Student: What is the target, and where does the binder sit on it?

Tutor: It is 50S ribosomal protein L22 from Planctomycetota. The site is mostly helical, with hydrophobic patches flanked by charged side chains. All structures and binding effects here are computed, and none is measured experimentally.

Student: The target sequence is: MAKKKQVNKTQAVKEYLKANPKAKNVEVVDALAKKGIKISNNYVSNIKTTHNKRRQAVRKVVAKGGIGIPEVKAALAFLKVVGSVKAATQALAVAQEIREIV

The starting binder, a 90-residue miniprotein with three helices, is: SIMDAFKAELMKLLEDFGEKVDKALEEGKKKGIPSKELEKELDEIFDQTIDQILSKADEMPPDPELDKYVPKVVKILKAFHEALKMMINN

Predicted complex (target, then binder):
Amino acid sequence: MAKKKQVNKTQAVKEYLKANPKAKNVEVVDALAKKGIKISNNYVSNIKTTHNKRRQAVRKVVAKGGIGIPEVKAALAFLKVVGSVKAATQALAVAQEIREIV
Amino acid sequence: SIMDAFKAELMKLLEDFGEKVDKALEEGKKKGIPSKELEKELDEIFDQTIDQILSKADEMPPDPELDKYVPKVVKILKAFHEALKMMINN
């Protein structure tokens, strides 16, 4: 039966948009309909909106002034103590899991 | 859970980021690469890692907690990136 219909439709839309990044919603709907996949304009719009909102949130963080001087100084001090960026990022991943336990 | 799956993938991306940066710094030091050239290379590694994080988040089912988590992770990574650029331009 239709056990993974929703996942397949979402992936089909994402694959089409990856190959055709400027495609209008109508173009996506029509192209997938030719493949036997029926989706609504709103379905495509929701995927594009989630994609765009995520990118906008990240863009704000990476923009100049998106982080503070105290965070940068803490990262610098930590890097100097640990001595390698690989070791520093691994230590942060472990520290994050420890905080979740507490 | 969605968050546990994302965190597992993120851990791999952060390890890859650290390896690429360590390698770039080591080779740049050995070859005497100008600070501005090395900074460009670090910018490219950072941008690539951000794109990979976003791509992995896009693969997950919708999750409001993931939407809050991704910018926080990027903020931490940005802090590391800026600190590295300060170390280079010492």

Each variant modifies the incumbent, the best design so far. What does A57E in the binder's second helix do?

Tutor: Predicted affinity decreases sharply. A57 lies against target R54 and hydrogen-bonds to it through the backbone. Glutamate might seem a natural partner for arginine, but the variant has no reliable bound arrangement, so its contacts are unknown. There may be too little room for it.

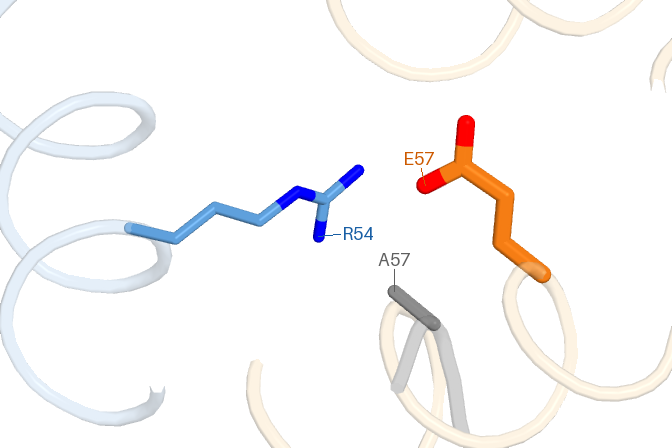
A57E beside target R54, with the old side chain gray, the new one orange and target residues blue. In every panel, a dashed line is a polar contact in that particular model; the text follows the consensus of the predictions, so the two can differ.

Student: What about L14F together with E82R?

Tutor: Predicted affinity is essentially unchanged. F14 keeps leucine's backbone hydrogen bond to target T89 and adds packing there, while R82 retains glutamate's contact with target V72 but loses I67. The starting design remains the incumbent.

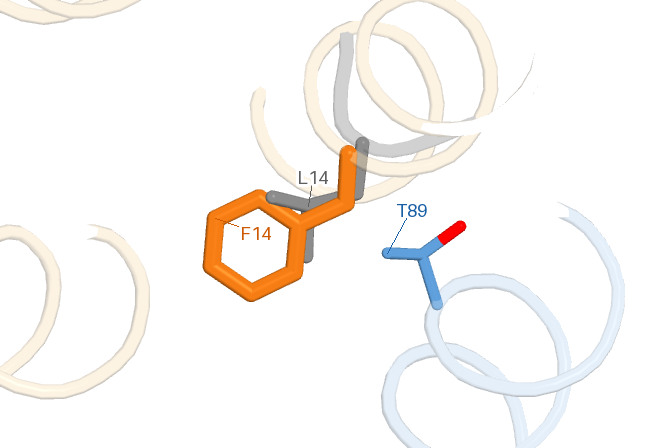
L14F shown with target T89.

Student: And L25I in the first helix?

Tutor: It makes no appreciable difference to predicted affinity and is not kept. L25 only grazes target V85, and isoleucine has no consistent contact, so little seems to be at stake.

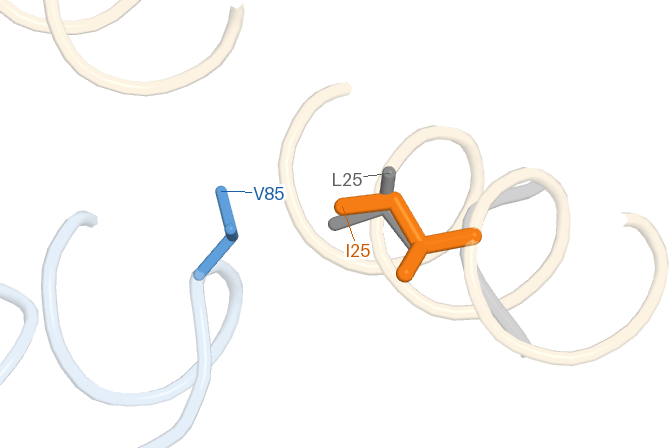
L25I near target V85.

Student: How do F46L and D58E fare together in the second helix?

Tutor: This is expected to be a much weaker binder, with no dependable placement on the target. In the incumbent, F46 rests on target V62, while D58 hydrogen-bonds to target H51 and forms salt bridges with R54 and R55. A smaller hydrophobe could loosen the packing, or a longer acid could misalign the polar network; the pair cannot tell us which.

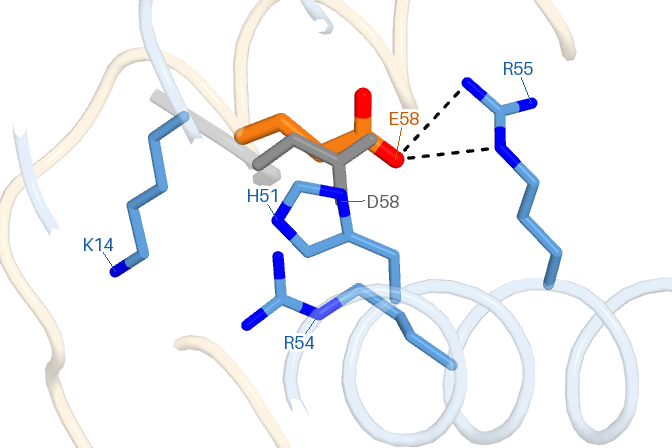
D58E among target K14, H51, R54 and R55.

Student: What happens with V21A in the first helix?

Tutor: Predicted affinity increases, making this the new incumbent. Alanine touches target V85 just as valine does. Elsewhere, binder L14 gains packing on target T89, though binder E19 loses its salt bridge to target K86. The contacts offer no clear explanation; perhaps the smaller, helix-friendly residue lets the helix settle better.

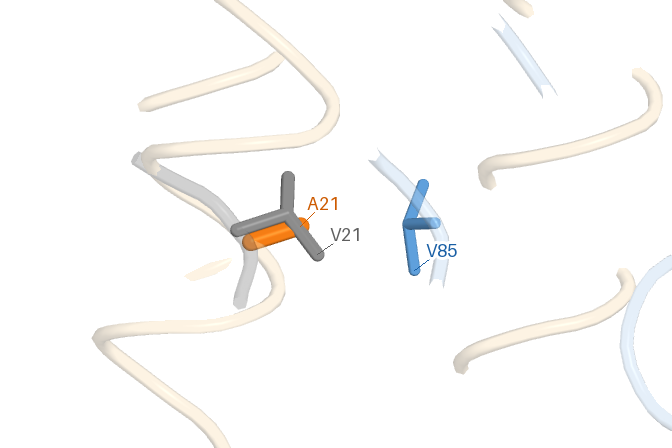
V21A next to target V85.

Student: And its neighbor, with D22L?

Tutor: A weaker binder is expected, so aspartate stays. D22 touches target S84 and V85 and hydrogen-bonds to the backbone of V85 and K86. Leucine retains only the V85 packing. Aspartate probably caps the start of that target helix by accepting bonds from exposed backbone NH groups, which a hydrocarbon cannot do.

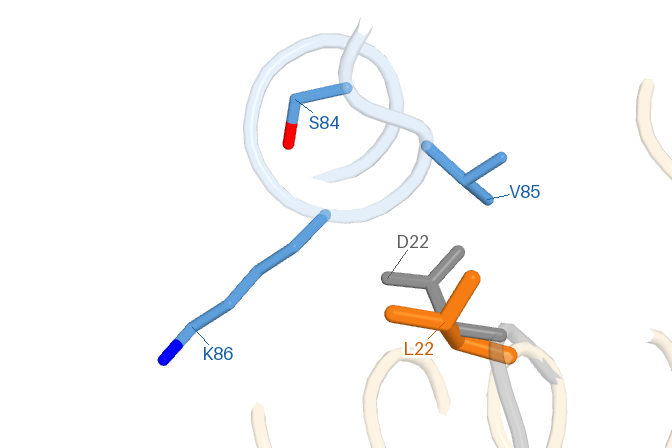
D22L with target S84, V85 and K86.

Student: What does I50F do in the second helix?

Tutor: It brings a large decrease in predicted affinity. Either side chain contacts target V58, but with phenylalanine, binder F46 loses its packing on target V62 and binder K78 loses its hydrogen bond to that residue's backbone. The bulky ring may push the neighboring surfaces apart.

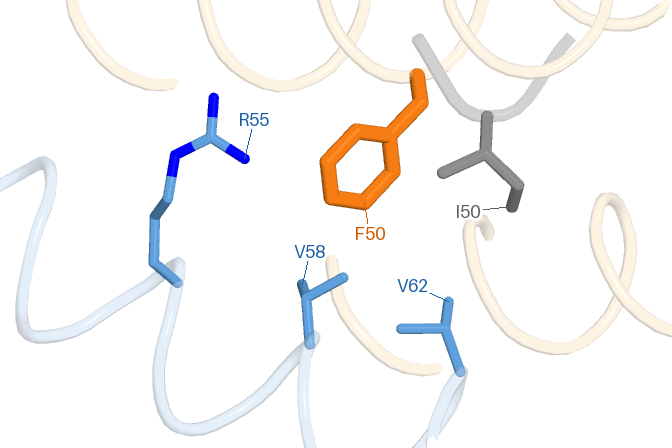
I50F alongside target R55, V58 and V62.

Student: Suppose the first helix takes F17W and E19V.

Tutor: Predicted affinity holds about level, and the incumbent stands. Tryptophan extends phenylalanine's contact with target V85 to T89, and valine lies against target K86 as glutamate does. Binder L14 and F80 each lose an interaction with T89, possibly offsetting the gain.

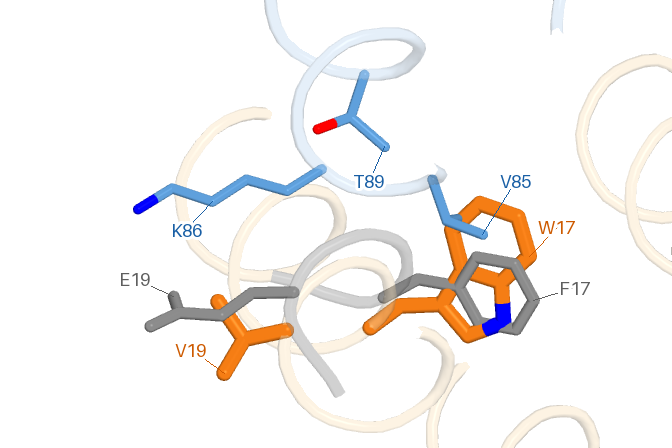
F17W and E19V facing target V85, K86 and T89.

Student: How about E15P with G18Y?

Tutor: Predicted affinity decreases. Proline gives up E15's contact with target Q90. Tyrosine packs against target T89 and V94, whereas glycine only skims V85, K86 and T89, but binder M11 loses target A93. Proline could distort the helix, or tyrosine could crowd the interface; their effects are not separated.

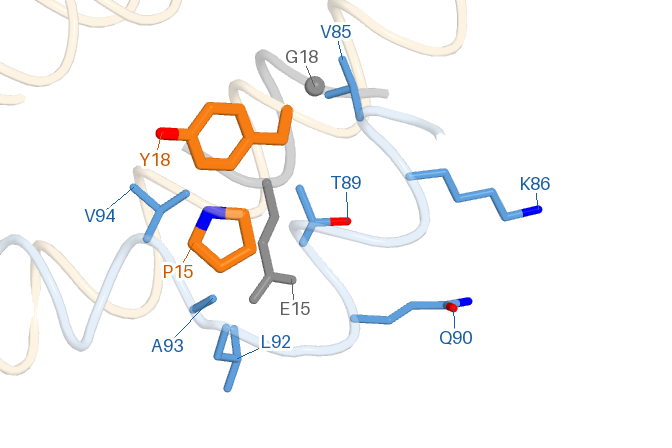
G18Y and E15P with target V85, K86, T89, Q90, L92, A93 and V94.

Student: What about D67T and K75R in the third helix?

Tutor: This variant is expected to be a stronger binder and becomes the incumbent. T67 replaces aspartate's salt bridge to target R54 with a hydrogen bond and packing. R75 preserves lysine's contacts with target V61 and I67, adding a hydrogen bond to the G66 backbone and a salt bridge to E71, as suits arginine's broad, charged tip. Binder loop residues P61 and P62 also gain contacts. Either substitution, or both, could be responsible.

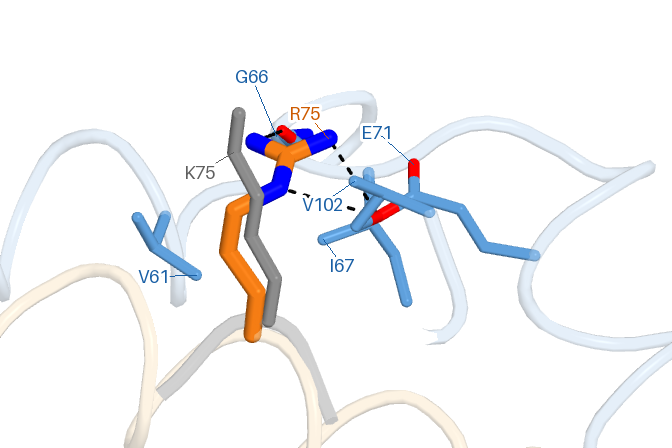
K75R with target V61, G66, I67, E71 and V102.

Student: And M60F in that binder loop?

Tutor: Predicted affinity barely moves, so methionine stays. M60 brushes target T10 and R54, and phenylalanine only brushes T10. The ring apparently finds no useful surface to cover.

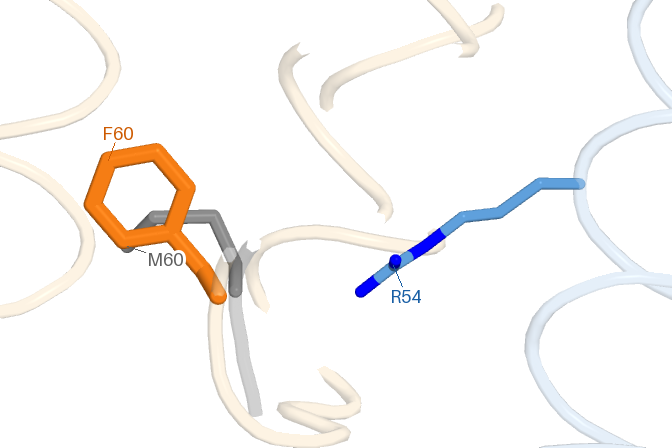
M60F near target R54.

Student: What does K72R do in the third helix?

Tutor: The variant is expected to bind about as well, and is not adopted. K72 has no persistent target contact in this incumbent. Arginine comes near target R99, a like charge, without an evident penalty.

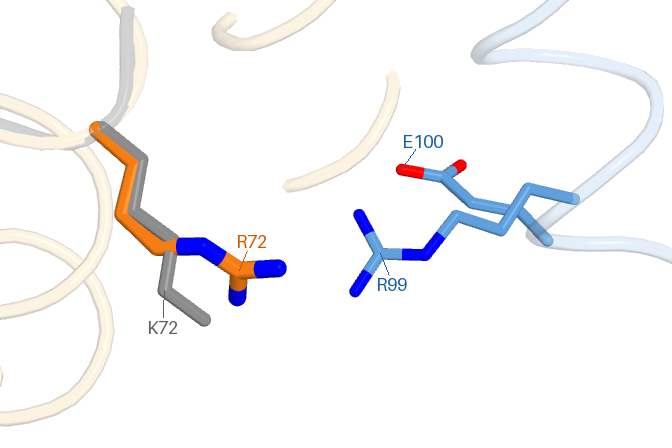
K72R beside target R99 and E100.

Student: What if position 14 takes a charge, with L14R?

Tutor: Predicted affinity stays much the same, and leucine remains. Instead of packing on target T89, arginine bonds to it through the backbone, lies against A93 and hydrogen-bonds to Q96. Meanwhile binder I50 and R75 lose interactions. Considering the phenylalanine variant too, this position seems to tolerate varied large side chains.

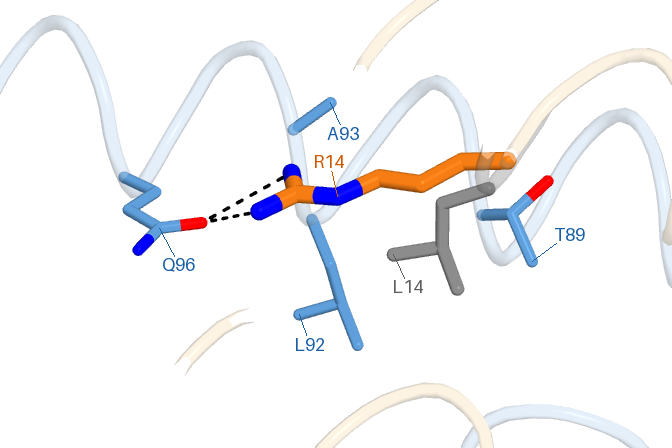
L14R with target T89, L92, A93 and Q96.

Student: How does F80V in the third helix fare?

Tutor: Predicted affinity increases, and this is the new incumbent. F80 contacts target A75, F78, L79, A88, T89 and L92, while valine touches only T89. However, binder E15 and E19 both gain salt bridges to target K86. The ring may be too bulky for the helices to seat well, though the contacts alone do not establish that.

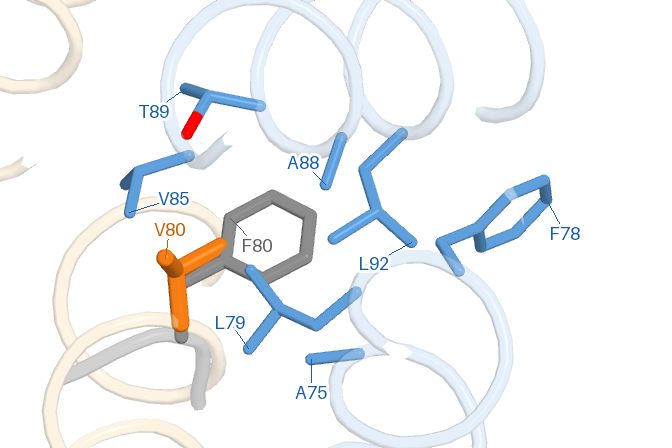
F80V amid target A75, F78, L79, V85, A88, T89 and L92.

Student: And K72G on this background?

Tutor: The result is expected to be a weaker binder. In the current incumbent, K72 packs and forms a salt bridge with target E100, and makes a backbone hydrogen bond to Q96. Glycine merely grazes Q96. Losing the charge pair may matter, as may glycine's tendency to destabilize helices; the earlier arginine retains both charge and helical preference.

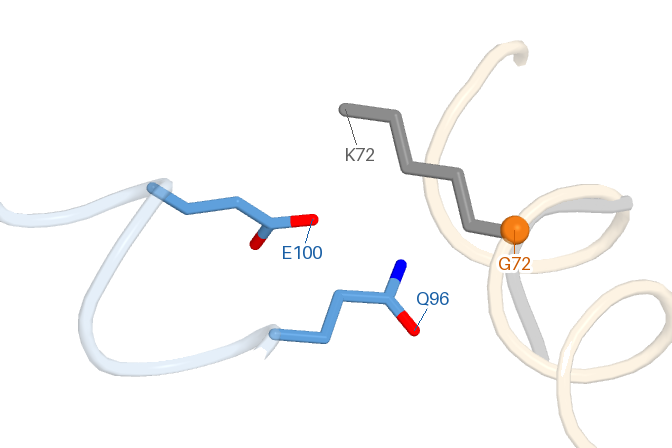
K72G with target Q96 and E100.

Student: What about I2V combined with T67D, which restores the original aspartate?

Tutor: Predicted affinity decreases, so neither is kept. Valine loses I2's contact with target K3. D67 trades threonine's hydrogen bond and packing on target R54 for a salt bridge, and binder P62 loses target Y43 and I47. That fits a preference for threonine, but I2V could also account for the decline.

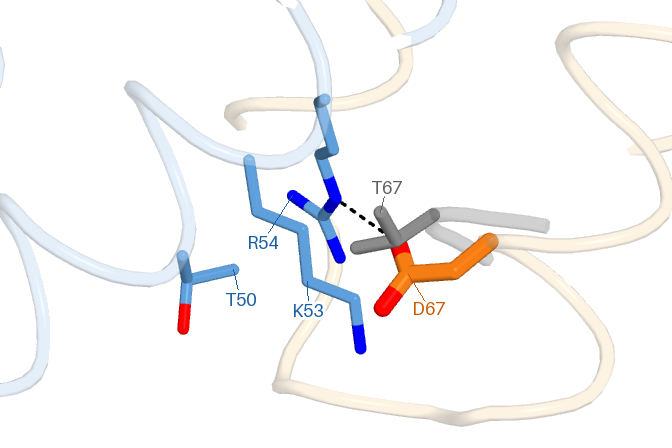
T67D beside target T50, K53 and R54.

Student: And M86I near the binder's C-terminus?

Tutor: No meaningful change in affinity is predicted, and the incumbent holds. Both side chains make only glancing contact with target V72 and L76, so their shape probably matters little.

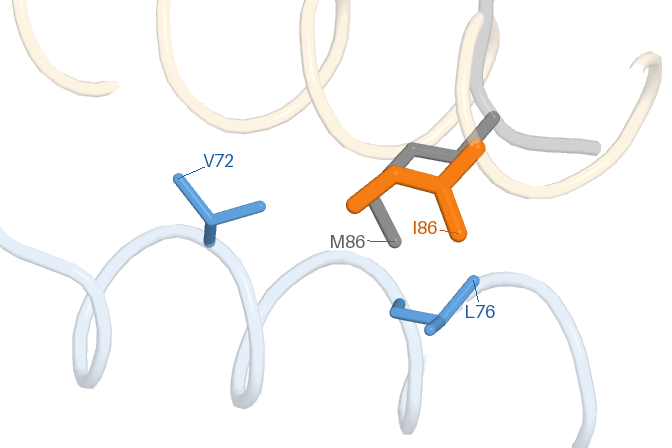
M86I near target V72 and L76.

Student: What do E19S and D63A do together?

Tutor: Predicted affinity is about the same, so they are not carried forward. Serine loses E19's salt bridge and most of its contact with target K86, suggesting that this pairing is dispensable. In the loop, A63 keeps D63's backbone hydrogen bond to target R54, which needs no particular side chain.

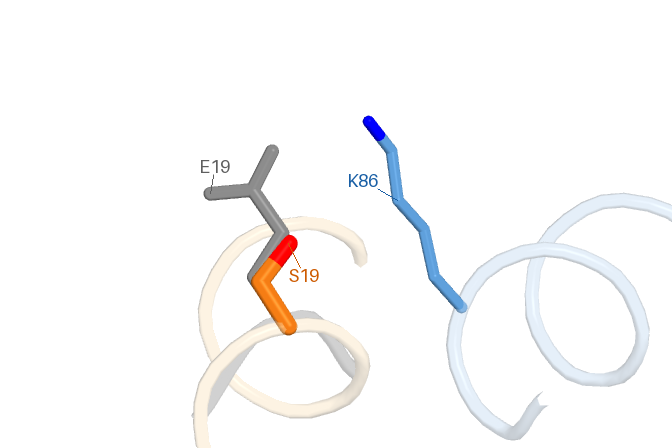
E19S next to target K86.

Student: Which design is best overall?

Tutor: The one carrying V21A, D67T, K75R and F80V. It is expected to be a much stronger binder than the start, and its interface is modelled with confidence.

Its sequence is: SIMDAFKAELMKLLEDFGEKADKALEEGKKKGIPSKELEKELDEIFDQTIDQILSKADEMPPDPELTKYVPKVVRILKAVHEALKMMINN

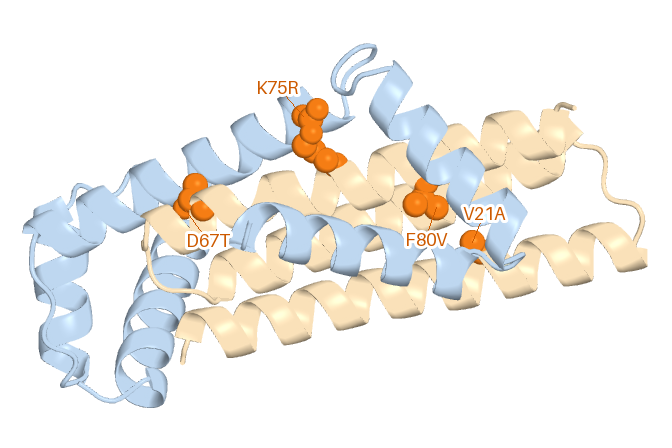
The final complex, with the target pale blue, the binder pale orange and side chains that differ from the start as orange spheres.

Student: So what does this target want from a binder?

Tutor: The predictions favor closely fitting hydrophobic side chains bordered by well-placed polar ones. Binder F46, I50, L54 and V74 cover the target's V58, V61 and V62 patch, while A83, L84 and M87 cover its A75, L76 and L79. Near target V85 and T89, the smaller alanine at binder position 21 and valine at 80 are preferred, even though V80 touches less of the target.

Among polar binder residues, they favor aspartate at 22 for the backbone of target V85 and K86, and lysine at 72 facing target E100. Threonine at 67 against target R54 and arginine at 75 reaching target E71 are supported as a pair. D58, beside target H51 and R55, is worth retaining along with F46. Binder positions 14, 19, 25, 60 and 86 appear tolerant of the changes tried.

The predictions argue against glutamate at binder position 57, phenylalanine at 50, leucine at 22, glycine at 72, and the combination of proline at 15 with tyrosine at 18. On this surface, fit appears to matter more than added bulk or a nearby opposite charge.